How does an antibody take hold of a small, acidic protein whose surface mixes carboxylates with greasy side chains? Burying a hydrophobic group pays, but burying a charge without a partner costs, and neighbouring loops may have to manage both. Our target was a membrane fusion protein biotin-lipoyl like domain-containing protein from Bacillaceae, possibly just one domain of it.

Here is the target: MYFDVVLSPFYGEIERVSIKGESRIYEWEPLFTIKTADGMVKTIQTGISGEIQSLEVQEGDQVIPGMVLAYVKEDLFATGTE

And here is the starting antibody Fv: VH: QVQLQQSDAELVKPGASVKISCKASGYDLTRIAIHWVKQKPEQGLEWIGYILAVLGTIKYNEKFKGKATLTADKSSSTAYMQLNSLTSEDSAVYFCKMGSRFYWGQGTTLTVSS VL: DIVMTQSQKFMSTSLGNRVSVTCKASQNIYNKVAWFQQKPGQSPKTLIYSASNRFSGVPDRFTGSGSGTDFTLTINNVQSEDLAEYFCQQSYSPHLTFGGGTKLEIK

The predicted pose of the binder on its target:
């Protein structure tokens, strides 16, 4: 079983968590917002669809680039056929 | 098995429009983004846009806004890309993709010739 | 846009050898890279996703490595059926971008 990850590309504070543990996500849907030190609000999206296996952060948490925000079991991870 | 079946090759005149289809089987097409990619031998692969029907989301490469229109029909499990105001620069092989990274359609060759 | 660069357009090798195809991203894309194989007259097929994960049905002689900006597809024990063009792709942003491709010839 393989999990892919949702990463923060920013320093900042988690402003909103739009997903729940064990919930389904779709490719490029808004998942989190991060308020950066300059006051901008950045939206976190990913090119993964699947089910959240674990949610690693909550609103108010400080994050850095590369930090894992969630683990996702990806939908289209098919078994080999050829 | 997940498969994407695209419509047949097209030969069209400049100024015309064409609608390329991409029929999905083995997975619910509405629950994943369907991407479209243009391939020319000398220019490589170029992303056109995606449609994610379950959320009603459509995103275009700025270069293709006005050129391409993406739609999907969930009852037929088919995504469509319409290309307008065709010129010889639109001659290419066009692929649909299921998801950002996984499955490709077989390609549809478009030839725009006067 | 994130530029993906494959500096080698052509590579030539012999059966049984190891070959490495490289790809460089214009910014940190973490592990958000995939590798595709496209045989002449065919559509691309996914080999590697998330930098190092082999897609189902892909022979274990194909391996991916790297993170950040520098990525490598390694083909061990090259077989005649590996005659193809190899592309990298980033999916760090929704605007997908592709490397220019590397054509592998088997002598």

Every structure and effect you will meet was computed, with predicted complexes judged at their interface, and none was measured. I'll label antibody residues HC or LC, for heavy or light chain, numbered sequentially along each. Residues without a label belong to the target.

The starting design had no reliable pose, so its residues had no contacts to speak of. The first variant carried LC K32R and LC Y92V. With these, the predicted complex seemed about as tightly bound, and the start remained the running best. LC Arg32 did form a salt bridge with Asp4 and a hydrogen bond to the Val5 backbone, while LC Val92 grazed Trp28, but these contacts brought no overall gain.

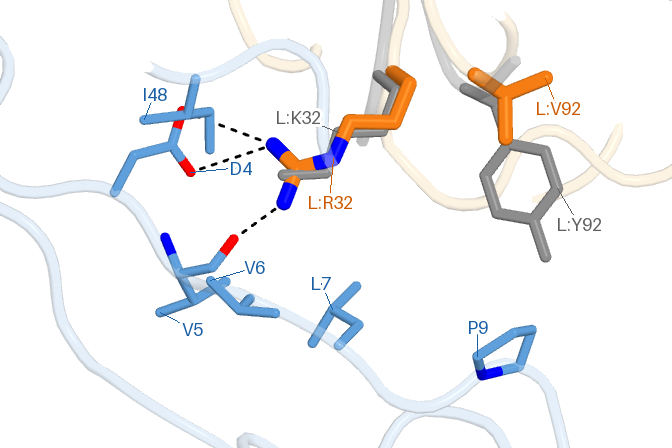
LC K32R and LC Y92V near Asp4, Val5 and Leu7, with old side chains gray, new ones orange and target residues blue. Throughout, dashed lines are the polar contacts of just the one model drawn; the text follows the consensus of the predictions, so the two can differ.

Again from the unplaced start came HC L52N, HC L55N, LC K32L and LC S56I. Through these substitutions, predicted affinity fell. The antibody still found no settled position, so contacts could not tell us why.

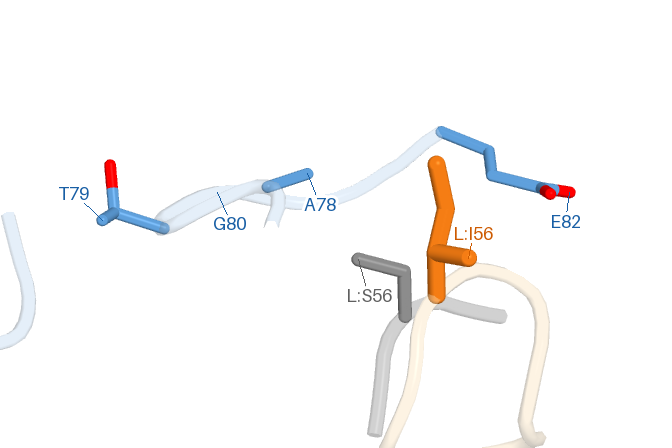
LC S56I near Ala78, Thr79 and Gly80.

Next, LC K32R was paired with LC P94S, in the first and third light-chain loops of the start. Think of this pair as a predicted upgrade, and it became the running best. LC Arg32 again reached Asp4 and the Val5 backbone, and LC Ser94 lay against Trp28. Arginine's broad guanidinium can serve a carboxylate and a backbone carbonyl together, which plausibly helped fix the pose.

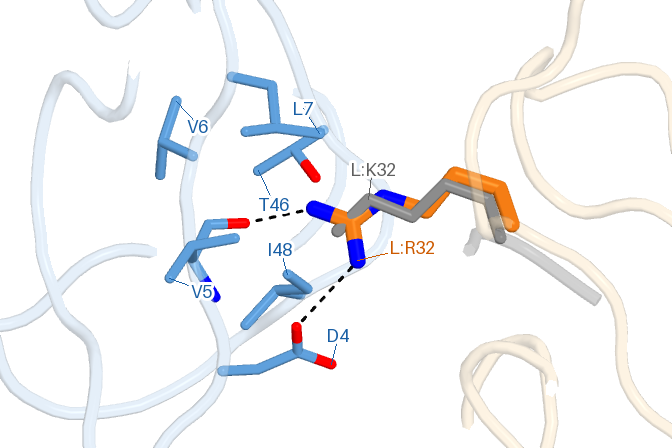
LC K32R near Asp4 and Val5.

HC Y50F and HC S100D changed a tyrosine that rested on Trp28 and a serine that hydrogen-bonded to Glu27 through both backbone and side chain. With them in place, the target was predicted to be engaged far worse than by the running best. The pose dissolved. An aspartate facing Glu27 would probably be repelled, though the missing tyrosine hydroxyl may also have mattered.

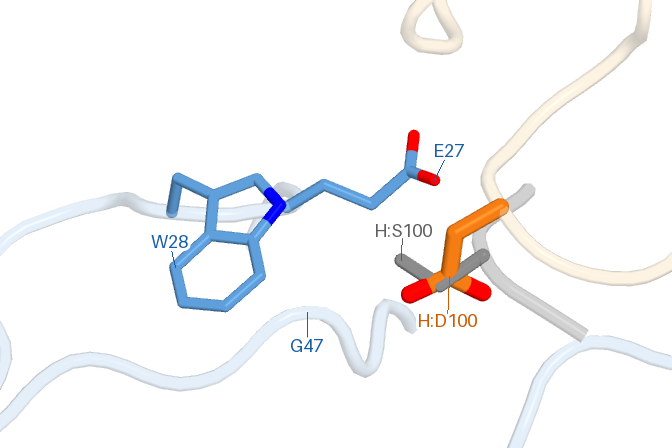
HC S100D near Glu27 and Trp28.

HC A53L altered a residue with no lasting contact, and LC S94P restored proline where serine had met Trp28. The modelled complex seemed just as tightly bound, and the running best stayed. HC Leu53 remained out of contact, and LC Pro94 also leaned on Trp28. That suggested the earlier gain owed more to the arginine than to the serine.

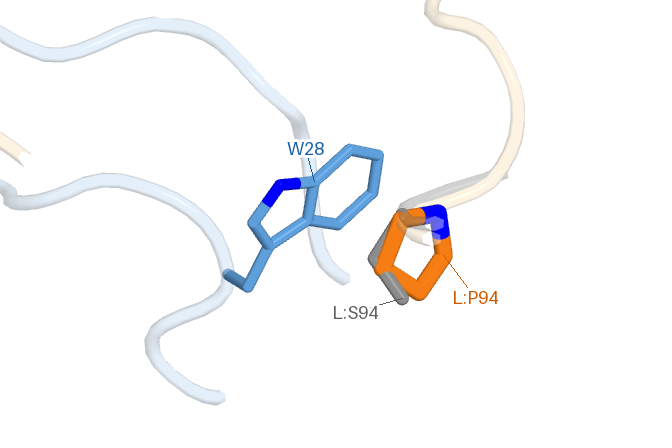
LC S94P beside Trp28.

LC S94G, on its own, removed that same side chain from beside Trp28. Predicted affinity fell. No dependable pose remained, perhaps because glycine loosened the loop and left the indole nothing to rest on.

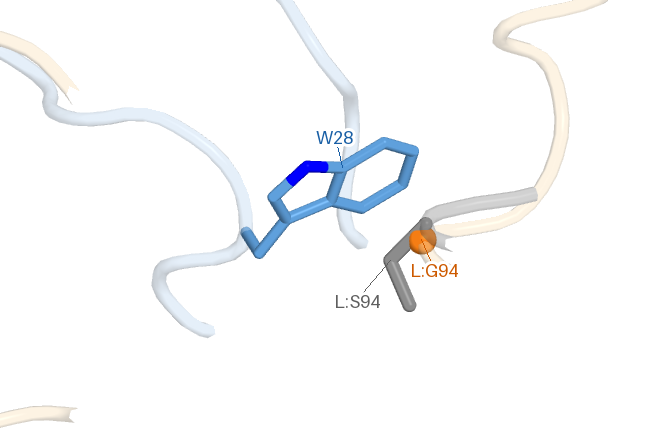
LC S94G beside Trp28.

LC Y30R replaced a ring lying across Leu7, Pro9 and Gly66, while LC N31M changed a neighbour that made no consistent contact. Think of these as a large downgrade in predicted binding. The antibody lost its placement, most likely because a charged, flexible arginine suited that nonpolar patch poorly.

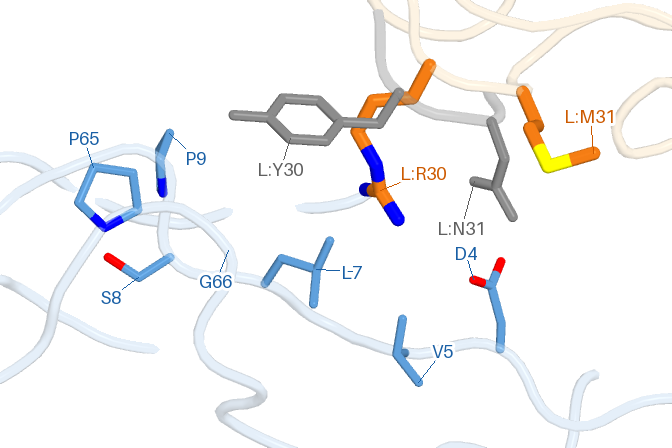
LC Y30R and LC N31M near Leu7, Pro9 and Gly66.

LC Y30F revisited that ring, together with HC L55F, where leucine had touched Tyr26. In the model, the target was engaged better, and this variant became the running best. LC Phe30 added Pro65 to the patch it covered, and HC Phe55 reached Glu29 as well as Tyr26. HC Thr57 gained a hydrogen bond to Glu29, although LC Arg32 lost its bond to Val5. Broader packing was a plausible cause, but neither substitution was tested alone.

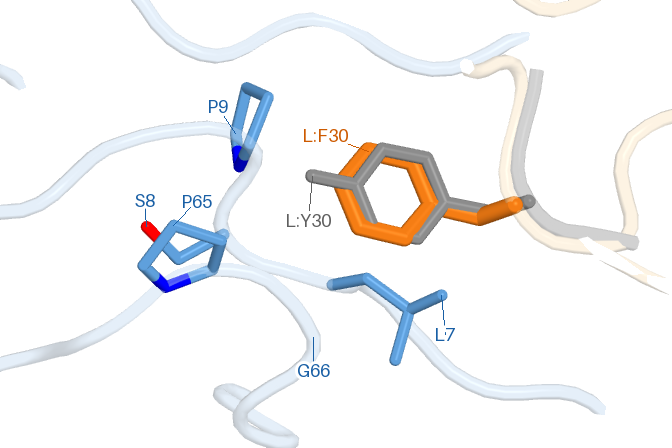
LC Y30F near Leu7, Pro9, Pro65 and Gly66.

HC L52Q changed a leucine that sat against Tyr26 and Glu29. With it, the predicted complex seemed more tightly bound, and it was carried forward. HC Gln52 kept the Tyr26 contact and hydrogen-bonded to the Glu27 backbone. Nearby, HC Arg31 gained a salt bridge with Asp75 and a backbone hydrogen bond to Arg24. A neutral amide apparently suited this partly aromatic, partly acidic edge better than plain hydrocarbon did.

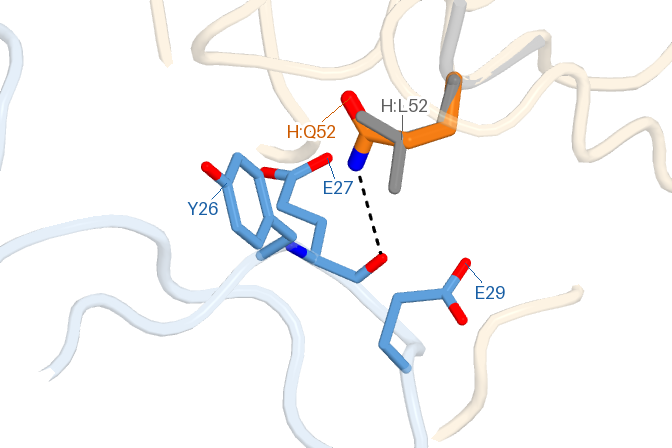
HC L52Q near Tyr26, Glu27 and Glu29.

HC Q52E then put a charge on that residue, and HC F55T replaced the ring touching Tyr26. Through this pair, computed affinity fell. Both new residues kept their predecessors' contacts, though HC Ser100 lost a hydrogen bond to Trp28. A carboxylate close to Glu27 and Glu29 may have been unwelcome, or threonine may have covered Tyr26 less well.

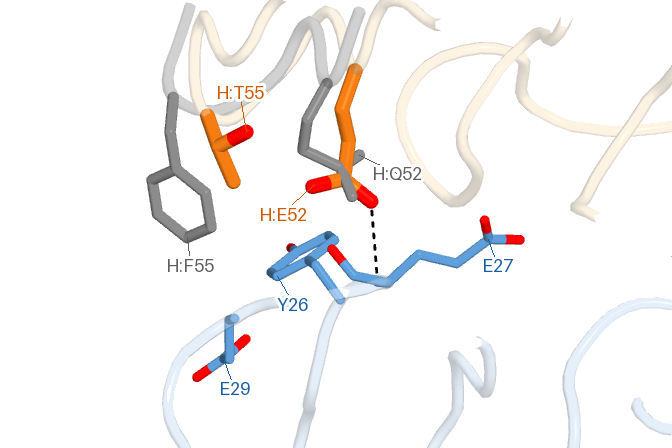
HC Q52E and HC F55T near Tyr26, Glu27 and Glu29.

HC R101F replaced an arginine salt-bridged to Asp4 and Glu74, and LC S91G a serine that only brushed Trp28 and Gly47. Think of the combination as a severe predicted downgrade. The pose could no longer be trusted. Leaving those carboxylates without their positive partner was the likelier cause, although glycine may have loosened its loop too.

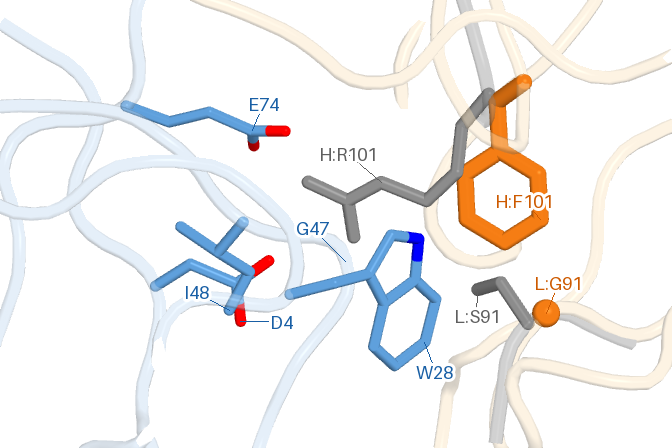
HC R101F and LC S91G near Asp4, Trp28, Gly47 and Glu74.

Another variant combined HC V54M, HC R101T, HC F102N and LC F55R. The valine had touched Tyr26, and the arginine had bridged Asp4 and Glu74. HC Phe102 had lain against Glu74, Leu76 and Phe77, and LC Phe55 against Phe77. With these substitutions, the target was predicted to be engaged far worse. HC Met54 still met Tyr26, but HC Thr101 scarcely reached Glu74, HC Asn102 kept only Leu76, and LC Arg55 skimmed Ala78 and Gly80. Losing the salt bridges and the aromatic cover on Phe77 probably outweighed new contacts with Tyr2 and Ile48.

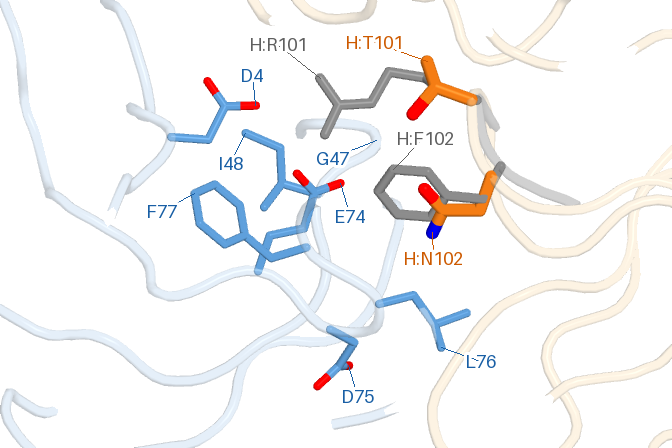
HC F102N and HC R101T near Asp4, Glu74, Leu76 and Phe77.

Then came HC L29F, at a position out of contact, with HC I32T, HC F55L and LC Y92L, whose old side chains touched Leu76, Tyr26 and Pro9, respectively. The modelled complex seemed more tightly bound, giving a new running best. HC Phe29 stayed out of contact, HC Thr32 met Phe77, the restored HC Leu55 spanned Tyr26 and Glu29, and LC Leu92 grazed Trp28. Around them, HC Tyr27 shifted its packing to Phe77, HC Arg31 traded its Arg24 hydrogen bond for backbone pairing with Glu27, and HC His35 hydrogen-bonded to Trp28. The first heavy-chain loop seemed to have reseated, though no single substitution could claim the credit.

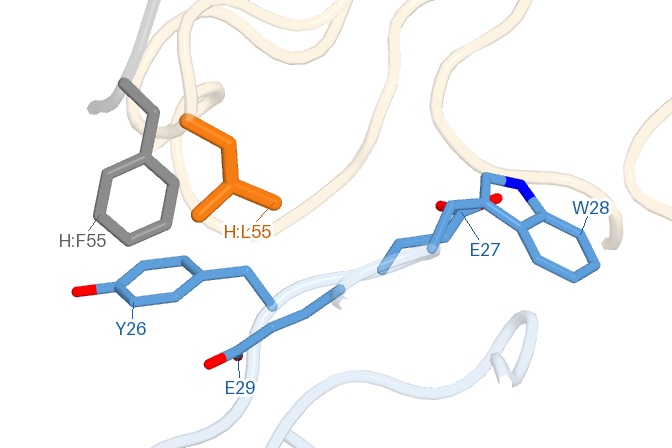
HC F55L near Tyr26 and Glu29.

HC V54A and LC S94E changed residues resting on Tyr26 and Trp28, respectively. Through these, predicted affinity held steady, and the running best was retained. Both contacts survived, and LC Glu94 added a hydrogen bond to Gln45. HC Met98 reached Phe77 while HC His35 stopped packing against Trp28, so gains and losses may have cancelled.

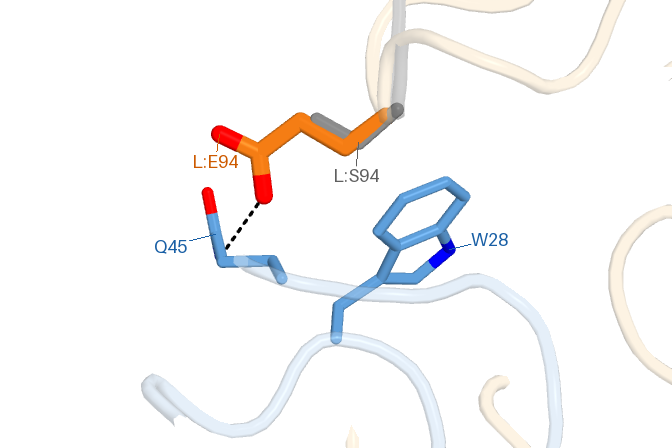
LC S94E near Trp28 and Gln45.

HC A33H enlarged an alanine that nestled against Glu27 and hydrogen-bonded to it through its backbone. Think of this as a large downgrade in expected binding. The histidine kept those contacts and even added a bond to the Glu27 backbone. Yet HC Arg31 lost its backbone pairing with Glu27, and HC His35 let go of Trp28. The bulkier ring probably pushed its neighbours out of position.

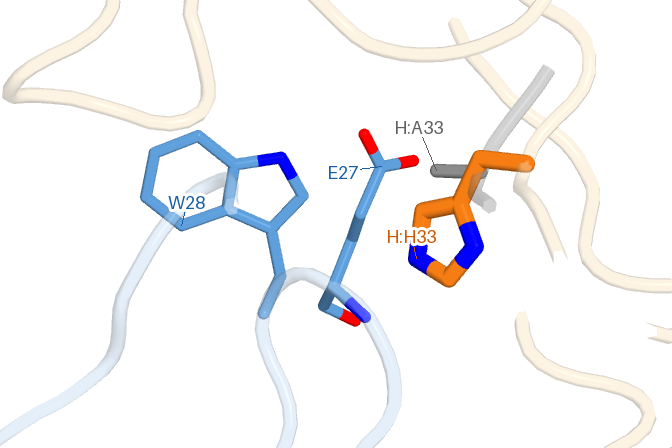
HC A33H near Glu27 and Trp28.

LC F30M, LC F55L, LC S56N and LC S94F were made together. LC Phe30 had covered Leu7, Pro9, Pro65 and Gly66, LC Phe55 had by now no regular contact, and the serines had touched Thr79 and Trp28, respectively. The target was predicted to be engaged far worse than by the running best. LC Met30 held Leu7, Ser8 and Pro9 but left Pro65 and Gly66, LC Leu55 stayed clear, and LC Asn56 moved to Tyr2. LC Phe94 met Trp28, while HC His35 again lost it. Thinner cover of the proline patch and crowding at Trp28 were both plausible causes.

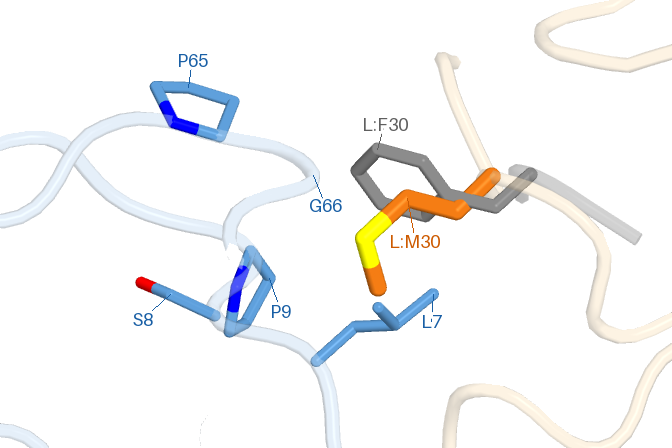
LC F30M near Leu7, Pro9, Pro65 and Gly66.

The best design overall was therefore the variant that introduced HC Thr32. It differed from the start by HC L29F, I32T and L52Q and by LC Y30F, K32R, Y92L and P94S. Its interface was confidently modelled, and its predicted binding was far better than the start's.

Here is its sequence: VH: QVQLQQSDAELVKPGASVKISCKASGYDFTRTAIHWVKQKPEQGLEWIGYIQAVLGTIKYNEKFKGKATLTADKSSSTAYMQLNSLTSEDSAVYFCKMGSRFYWGQGTTLTVSS VL: DIVMTQSQKFMSTSLGNRVSVTCKASQNIFNRVAWFQQKPGQSPKTLIYSASNRFSGVPDRFTGSGSGTDFTLTINNVQSEDLAEYFCQQSLSSHLTFGGGTKLEIK

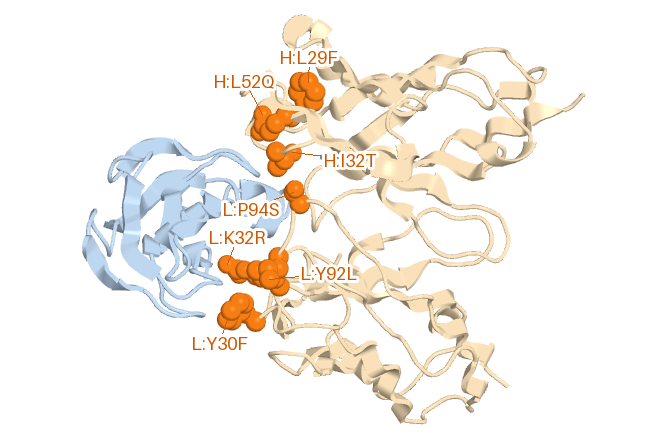
The whole final complex, target pale blue and binder pale orange, with side chains that differ from the start as orange spheres.

So what did this target want? The predictions favored arginines facing its acids: HC Arg101 at Asp4 and Glu74, LC Arg32 at Asp4, and HC Arg31 at Asp75. They favored an aromatic ring at LC 30 over Leu7, Pro9, Pro65 and Gly66, and packing around Phe77 from HC Tyr27, Thr32, Phe102 and Tyr103.

The stretch from Tyr26 to Glu29 called for a closer fit. Small HC Ala33 and Ser100 offered backbone hydrogen bonds to Glu27, HC His35 and Tyr50 held Trp28, and a hydrophobic residue at HC 55 covered Tyr26. Neutral glutamine was preferred at HC 52, although its contacts did not persist in the final model.

The clearest things to avoid, each tested alone, were bulk at HC 33 and glycine at LC 94. Combined substitutions also argued against placing acids near Glu27, removing HC Arg101 or giving up the ring at LC 30. And an added hydrogen bond was no guarantee of better predicted binding when the neighbours paid for it.